# Side-chain changes in a nanobody designed against a DUF503 domain-containing protein

The target was a DUF503 domain-containing protein from Bacillota.

Target sequence: MKHRLGLLSLELHFPLAHSLKDKRAIVKSLIAKIRGRFNVSVAEVGHQEVWQRARIVIAVVSGNALEVEKTFAAITNFVESALAEGTILDATEELF

Starting nanobody (the binder), numbered sequentially like the target: EVQLVESGGGLVQAGGSLRLSCVASGITLSIFAVAWYRQPPGNERDWVATIGRIKALYADSVKGRFTVSRDNAKNTLYLQMNSLEPEDTATYYCWDFSNKIWGQGTLVTVSS

The predicted pose of the binder on its target:
């Protein structure tokens, strides 16, 4: 039996954010929605001082790699649809 | 060689239309986000539009006039520019966020 730890890193762009406060509110709301919908750990890890960018990392533990990949695909799709005026610039996955 | 090559720029009268193309070679355009930027003469590069997986975002100054699209079979990004104004005069660049490369640019001049 093996456990798998997955990390999904999402680079986010908010080209229409009007202030750092607006960007921070969007990111906080997104993180809360991810936590409410998925059994994962999530944190903002980059671009905290840039009002049009954020980087978030999501961690998941599962009994197999396929479930980790399915979870990350679902989160990626959810994030794309949940951001009204933002988009994913890049996504990277690591499995351990 | 890995590169992005923009084309379709030129001289056009105000109110006119142009369609820009950005063709990737040696690399596949990112499935996440690719974007158009522009650099007006004597100014910094400004964001114009981004196309992601399921939606496009536009700068307020071009909303309703410009449309970004992509054709994955041709590895090409497009920018349809309608109702052009002299303020749209700039060198237009494509940018691939994942691959972190710029095109060399195509000049658009809008005359009044």
């Amino acid at each position: 039996m093996k456990h798998r730890l997955g990390l999904l890193s999402l680079e986010l762009h908010f080209p229409l954010a009007h202030s750092l406060k607006d960007k921070r509110a969007i990111v906080k709301s997104l993180i809360a929605k991810i936590r409410g919908r998925f059994n994962v750990s999530v944190a903002e890890v980059g671009h905290q001082e840039v009002w049009q960018r954020a980087r978030i990392v999501i961690a998941v533990v599962s009994g197999n790699a396929l479930e980790v990949e399915k979870t990350f695909a679902a989160i990626t799709n959810f994030v794309e649809s949940a951001l009204a005026e933002g988009t994913i610039l890049d996504a990277t996955e690591e499995l351990f | 060689e890995v590169q992005l090559v923009e084309s379709g720029g030129g001289l056009v009268q105000a109110g006119g239309s142009l369609r820009l193309s950005c063709v990737a070679s040696g690399i596949t355009l990112s499935i996440f986000a690719v974007a158009w930027y522009r650099q007006p003469p004597g100014n910094e590069r400004d964001w114009v539009a981004t196309i992601g997986r399921i939606k496009a975002l536009y700068a307020d100054s071009v909303k309703g006039r410009f449309t970004v699209s992509r054709d994955n079979a041709k590895n090409t990004l497009y920018l349809q520019m309608n109702s052009l104004e002299p303020e749209d005069t700039a060198t237009y660049y494509c940018w691939d966020f994942s691959n972190k490369i710029w095109g060399q640019g195509t000049l658009v001049t809008v005359s009044s």

All structures and binding outcomes described here were predicted by computation, and none was measured.

## R53S/I54R

Assuming the binder acquired R53S/I54R, the complex was predicted to be about as stable as before. In CDR2, R53 had hydrogen-bonded to target N77 and rested against target E80, both in a helix. In a shifted pose, R54 took over these roles, while S53 hydrogen-bonded to target E80 and paired backbones with target I88. Binder F32 lost contacts along that strand, perhaps offsetting the gains. The starting sequence remained the working design.

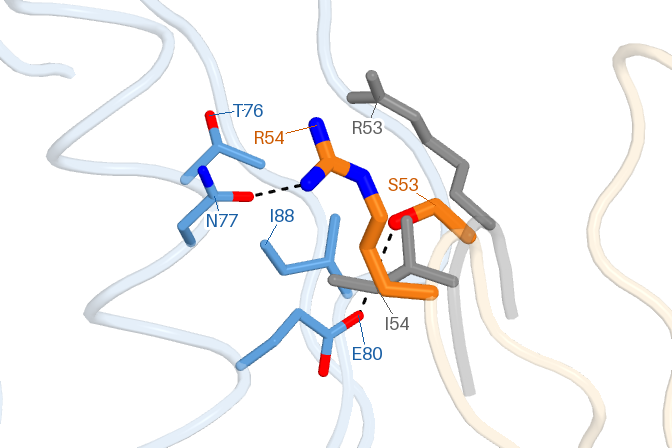
R53S/I54R near target N77, E80 and I88, with the old binder laid onto the new pose, old side chains in gray, new ones in orange and target residues in blue. The close-ups each come from a single predicted structure, whose polar contacts are dashed; only those that persist from model to model count as bonds in the text.

## S30T/R53P/I54P/Y58L

With S30T/R53P/I54P/Y58L applied, predicted binding was greatly reduced, and no reliable complex emerged. Binder S30 and Y58 had only grazed the target, whereas R53 and I54 had engaged its helix. Consecutive prolines restrict the backbone and remove its amide hydrogens, so they may have distorted CDR2.

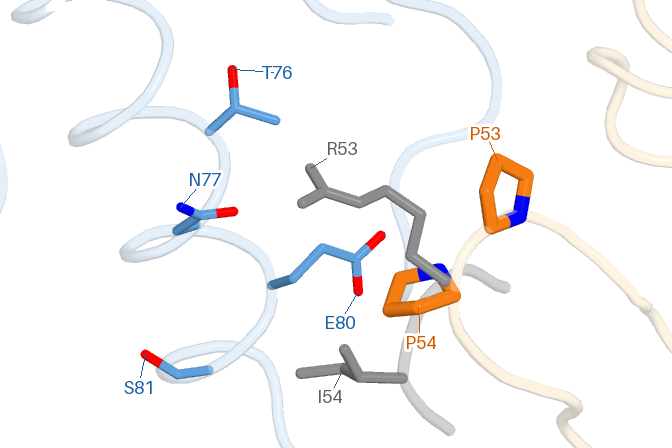
R53P/I54P near target N77, E80 and S81.

## I31P/V34L/R53L/I54G

Introducing I31P/V34L/R53L/I54G left the predicted affinity about the same, and the changes were not retained. The CDR1 positions 31 and 34 had no lasting target contact in either form. L53 gave up the bond to target N77 but stayed against target E80, and G54 lost contact. A new salt bridge between binder K55 and target E80 may have compensated.

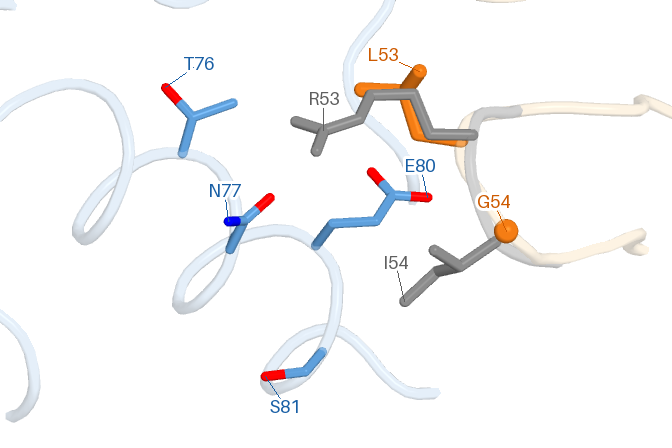
R53L/I54G near target N77, E80 and S81.

## R53L/K100E

Predicted affinity improved after R53L/K100E, and this variant became the working design. Binder residue 53 left the helix to lie against target I88 and form a backbone hydrogen bond with it, a setting suited to a nonpolar side chain. Binder T50 gained a hydrogen bond to target H13, and K55 a salt bridge to target E80, although F32 lost contacts. Position 100 in CDR3 made no steady contact before or after. Leucine may have favored this arrangement, but it had brought no gain alongside the previous step's changes, so it could not be credited alone.

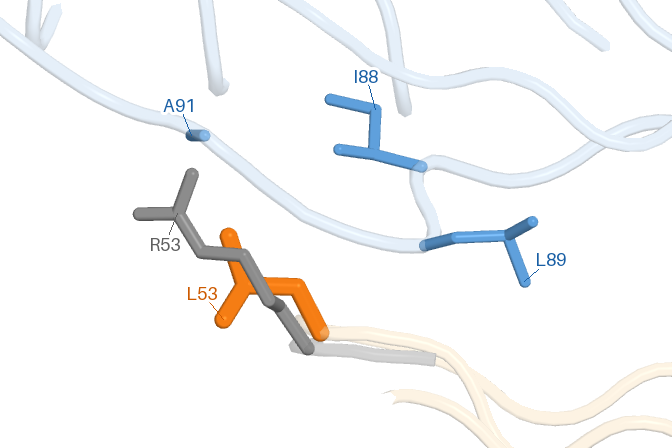
R53L near target I88, L89 and A91, with the old binder laid onto the new pose.

## I54P/K55S

Assuming the binder acquired I54P/K55S, the complex was expected to be far less stable, and its geometry was uncertain. Besides its salt bridge, binder K55 had hydrogen-bonded to the backbone of target E80, L83 and G86, where the helix gives way to a loop. Serine is uncharged and probably too short to do this, while proline replaced an isoleucine that had leaned on target E80.

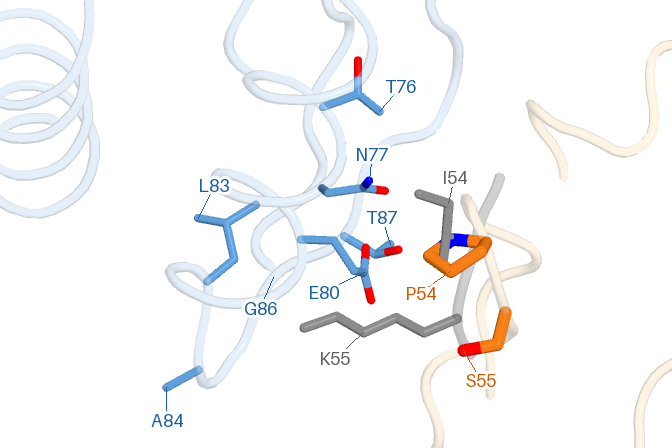
I54P/K55S near target E80, L83, G86 and T87.

## A33W/T50S/L53M/L57A

With A33W/T50S/L53M/L57A applied, predicted binding fell sharply, with no dependable placement of the binder. Tryptophan added much bulk where A33 had met target L89, and alanine shortened L57, which had covered target P15, G86 and T87. Either could have spoiled the fit, although the milder changes facing target H13 and I88 may also have contributed.

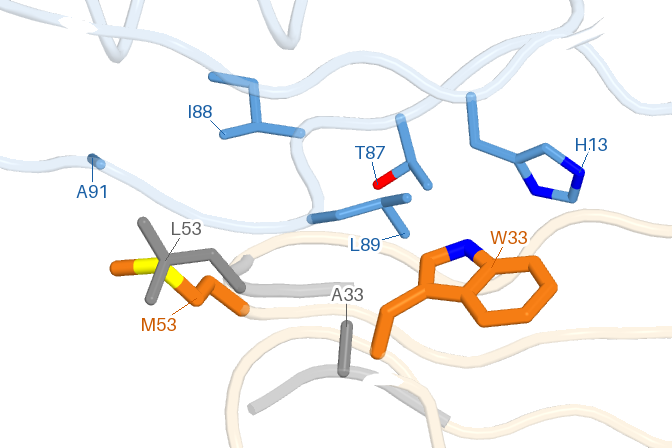
A33W/L53M near target H13, I88 and L89.

## I31L/T50K

Introducing I31L/T50K greatly lowered the predicted affinity and left the binding mode unresolved. Binder I31 had only brushed target D90, but T50 had sat against target H13 and hydrogen-bonded to it. A long, charged lysine in place of that compact residue seemed the likelier cause.

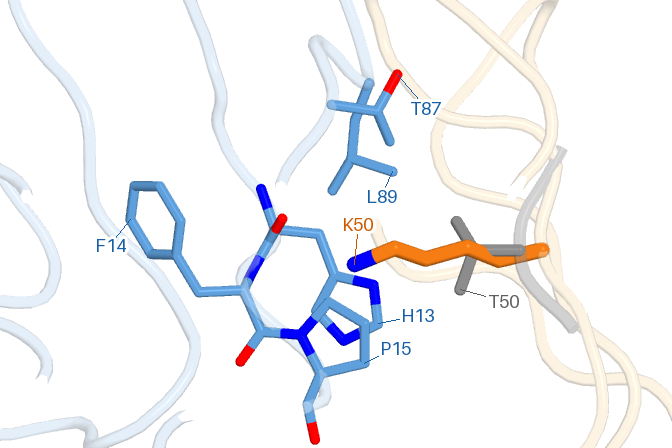
T50K near target H13, P15 and L89, with the variant laid onto the earlier pose.

## A33Y/L57H

Predicted affinity was much reduced after A33Y/L57H, despite new hydrogen bonds. Binder Y33 kept the contact with target L89 and bonded to target D90, while H57 bonded to target E80 and T87 but no longer covered P15 or G86. Meanwhile, binder K55 lost its salt bridge and hydrogen bond to target E80, and T50 its bond to target H13. The new polar contacts apparently displaced more useful ones.

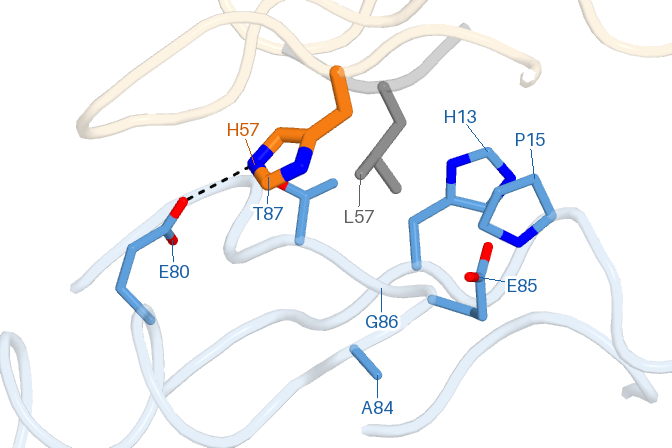
L57H near target P15, E80, G86 and T87.

## I31P/L53R/I54G/E100K

Assuming the binder acquired I31P/L53R/I54G/E100K, the complex was predicted to be less stable. The pose shifted as the restored arginine returned to target N77 and E80, abandoning the backbone pairing with target I88. Binder P31 and G54 made no steady contact, K100 only skimmed target D90, and T50 lost its bond to target H13. Binder F32 regained contacts with target I88 and A91, but these seemed a poor exchange.

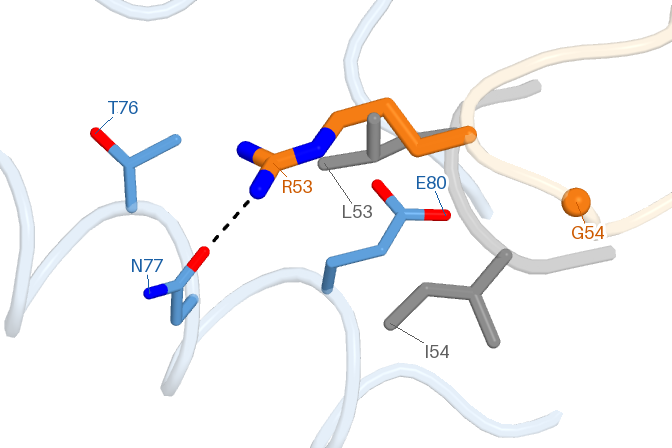
L53R/I54G near target T76, N77 and E80, with the old binder laid onto the new pose.

## A33K/T50V

With A33K/T50V applied, predicted binding was greatly reduced. Binder K33 kept the contact with target L89 and added a salt bridge to target D90. V50 still touched target H13, but valine, though shaped like threonine, lacks the hydroxyl needed for the hydrogen bond. Losing that bond or accommodating lysine at position 33 may have outweighed the new charge pair.

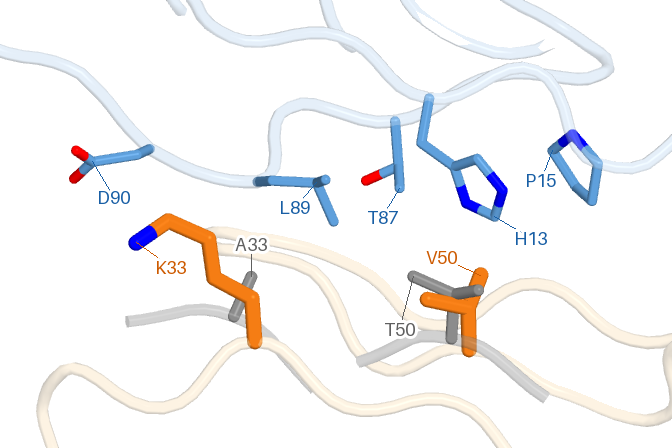
A33K/T50V near target H13, L89 and D90.

## G52H/L53K/L57R/F97D

Introducing G52H/L53K/L57R/F97D lowered the predicted affinity severely, and no credible pose was found. Charges replaced hydrophobic residues that had covered target I88, P15 and L89, and histidine added bulk where binder G52 had approached target T87 and I88. The cost of burying charges and local crowding were both plausible causes.

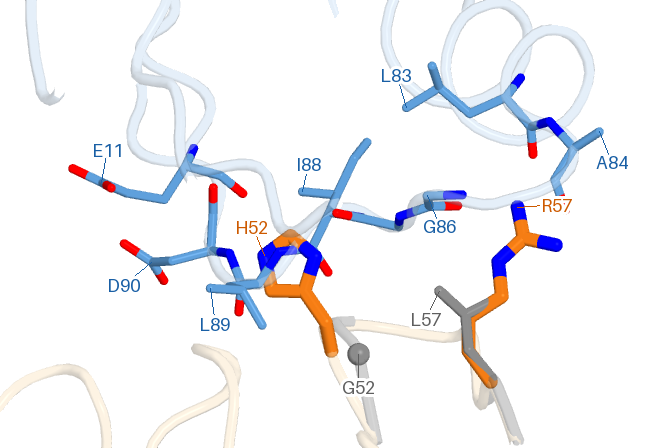
G52H/L57R near target G86, T87 and I88, with the variant laid onto the earlier pose.

## L29F/I54G/N99K/E100K

Predicted affinity was reduced after L29F/I54G/N99K/E100K. Binder positions 29, 99 and 100 had no steady target contact before or after, and G54 retained only a trace of the contact with target E80. Although binder F32 gained contacts, L53 lost its hold on target I88 and T50 its bond to target H13. A more flexible CDR2 or the added positive charge might have been responsible.

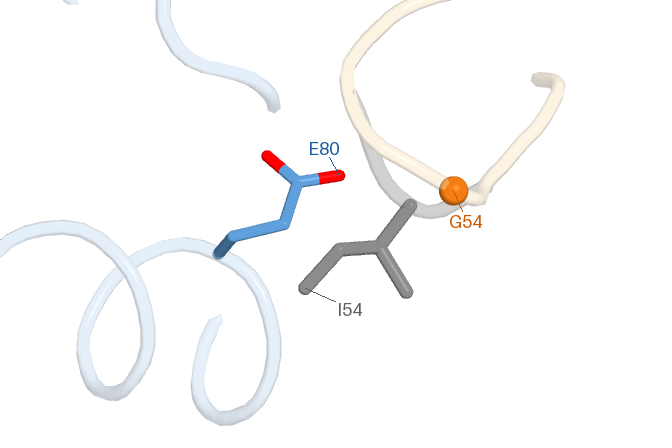
I54G near target E80, with the old binder laid onto the new pose.

## L53G/F97R

Assuming the binder acquired L53G/F97R, the complex was expected to be far less stable, and it could not be modelled reliably. Glycine removed the side chain that had lain on target I88. In CDR3, F97 had contacted target H13, R53 and L89, so arginine there probably put a positive charge close to the target's own arginine.

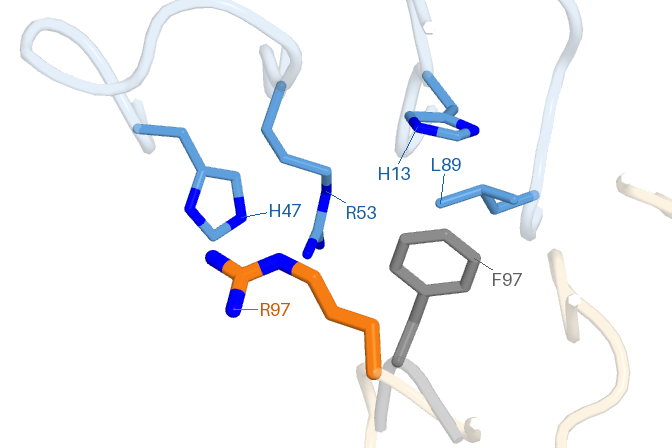
F97R near target H13, R53 and L89, with the variant laid onto the earlier pose.

## G52L/F97K

With G52L/F97K applied, predicted binding again dropped steeply, without a settled pose. Lysine presumably suited the surface around target R53 and L89 no better than arginine, while leucine may have crowded the approach of binder residue 52 to target T87 and I88. The two effects could not be separated.

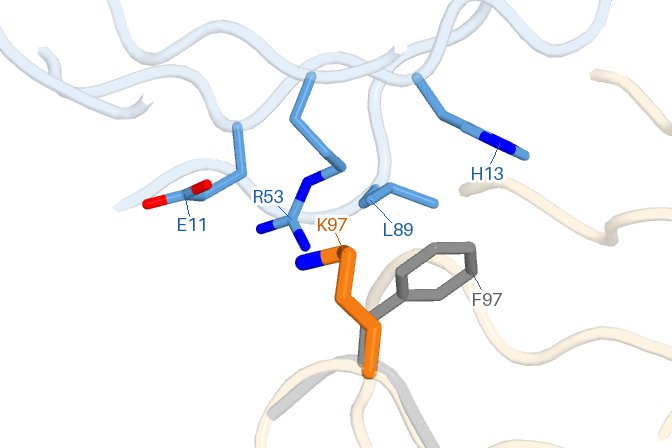
F97K near target H13, R53 and L89, with the variant laid onto the earlier pose.

## L53I/I54L/L57Y/F97W

Introducing L53I/I54L/L57Y/F97W greatly lowered the predicted affinity, and the binder found no consistent position. The side chains stayed largely hydrophobic, which pointed to shape as the difficulty. Tyrosine facing target P15 and tryptophan facing target L89 added bulk, and the branching changed beside target I88 and E80.

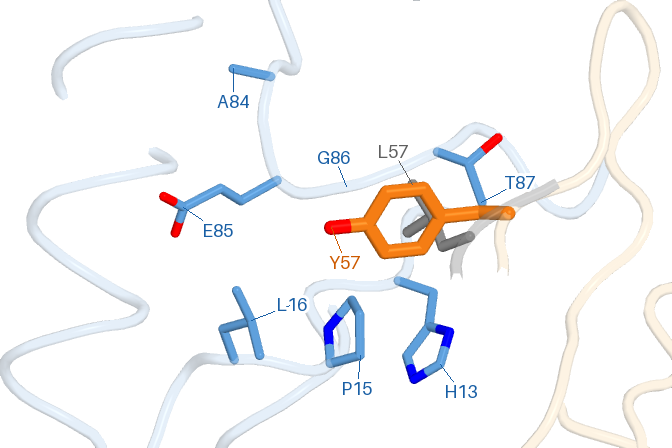
L57Y near target P15, G86 and T87.

## A33V/T50H/L53I/K55R

Predicted affinity was much reduced after A33V/T50H/L53I/K55R, with no trustworthy structure for the complex. Larger binder residues now faced target L89 and H13, and isoleucine again faced target I88. Arginine preserved the charge of binder K55, but its broad, flat tip may not have fitted the backbone oxygens that lysine had reached.

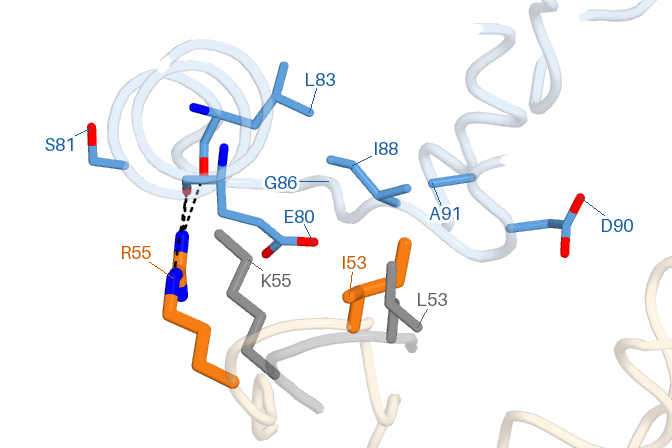
L53I/K55R near target E80, L83, G86 and I88.

## L29F/I54R/A56T/F97L

Assuming the binder acquired L29F/I54R/A56T/F97L, the complex was predicted to be more stable, and this variant became the working design. Binder R54 kept the contact with target E80 and added a hydrogen bond to target N77, so the helix was engaged while L53 remained on target I88. L97 left target H13, lay against target E11, L89 and D90, and made a backbone hydrogen bond to target R53.

Framework residue Y37 gained hydrogen bonds to target H13 and Q52, and binder V34 replaced A33 against target L89. F29 and T56, like their predecessors, had no steady contact. The smaller leucine may have let the binder settle closer, but no change was isolated, and I54R had brought no gain when paired with R53S.

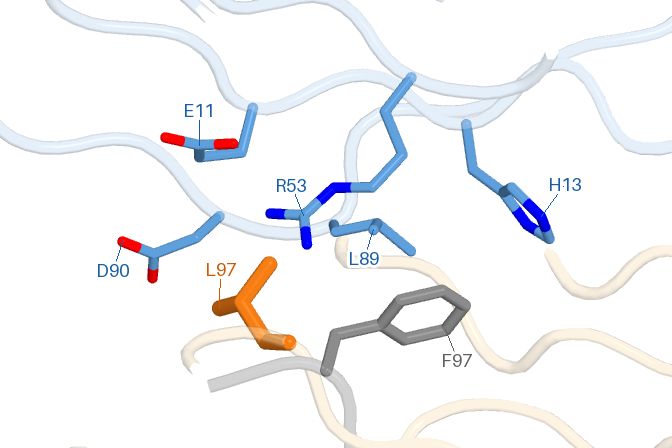
F97L near target E11, H13, R53, L89 and D90.

## I51L/R54H/L57S/L97K

With I51L/R54H/L57S/L97K applied, predicted binding was greatly reduced, and the working design stood. Binder residue 51 remained marginal to target L89, but H54 lost the bond to target N77, and S57 no longer covered target P15, G86 and T87. K97 formed a salt bridge with target D90, while K55 lost its own with target E80. The weakened CDR2 contacts probably outweighed the addition.

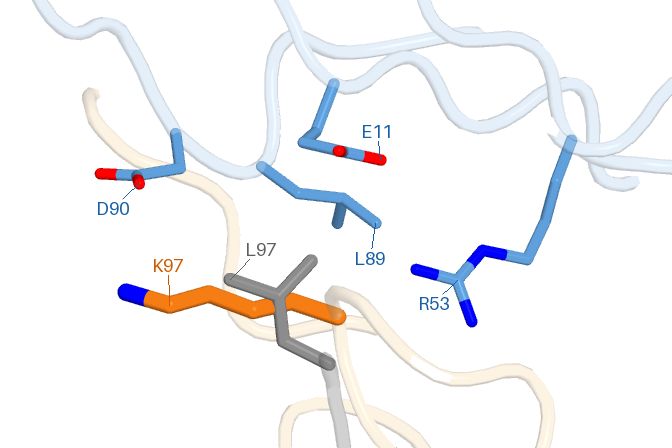
L97K near target E11, R53, L89 and D90.

## The final design and the target's preferences

The best design carried L29F/R53L/I54R/A56T/F97L/K100E. It was predicted to bind far better than the starting nanobody, with moderate confidence in its interface.

Final sequence: EVQLVESGGGLVQAGGSLRLSCVASGITFSIFAVAWYRQPPGNERDWVATIGLRKTLYADSVKGRFTVSRDNAKNTLYLQMNSLEPEDTATYYCWDLSNEIWGQGTLVTVSS

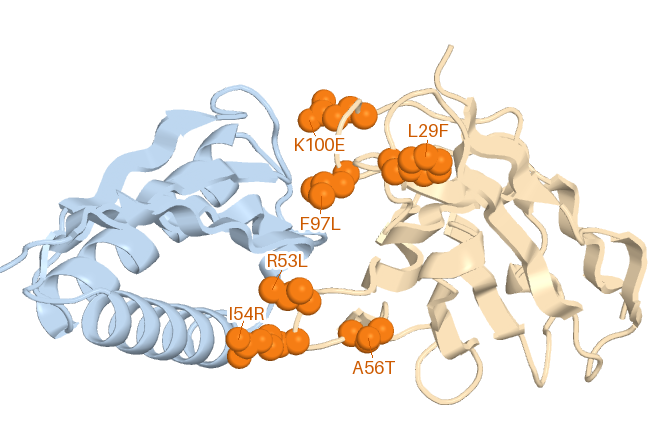
The final complex, with the target in pale blue, the binder in pale orange and side chains that differ from the start as orange spheres.

The predictions favored a binder that held the target's helix and neighboring strand together. On the helix side, they favored lysine at binder position 55, reaching target E80 and the backbone of L83 and G86, and arginine at 54, reaching target N77. Along the strand and adjacent loops, they favored medium-sized hydrophobic residues: leucine at 53 for target I88, at 57 for target P15, G86 and T87, and at 97 for target L89, supported by binder V34.

Around target H13, the favored partners were the hydroxyl-bearing binder residues T50 and Y37. Binder W47 covered target P15 and L16, and W95 lay against target H13, R53 and L89. In the final model, binder E100 also formed a salt bridge with target R53, supporting an acidic residue there.

The predictions disfavored variants with proline at binder position 54, larger residues at 33 or 52, charge at 97, or any tested replacement of T50, K55 or L57. Since these changes always came in combination, each preference remained an inference. New salt bridges to target D90 did not rescue variants that lost established contacts with target H13 or E80.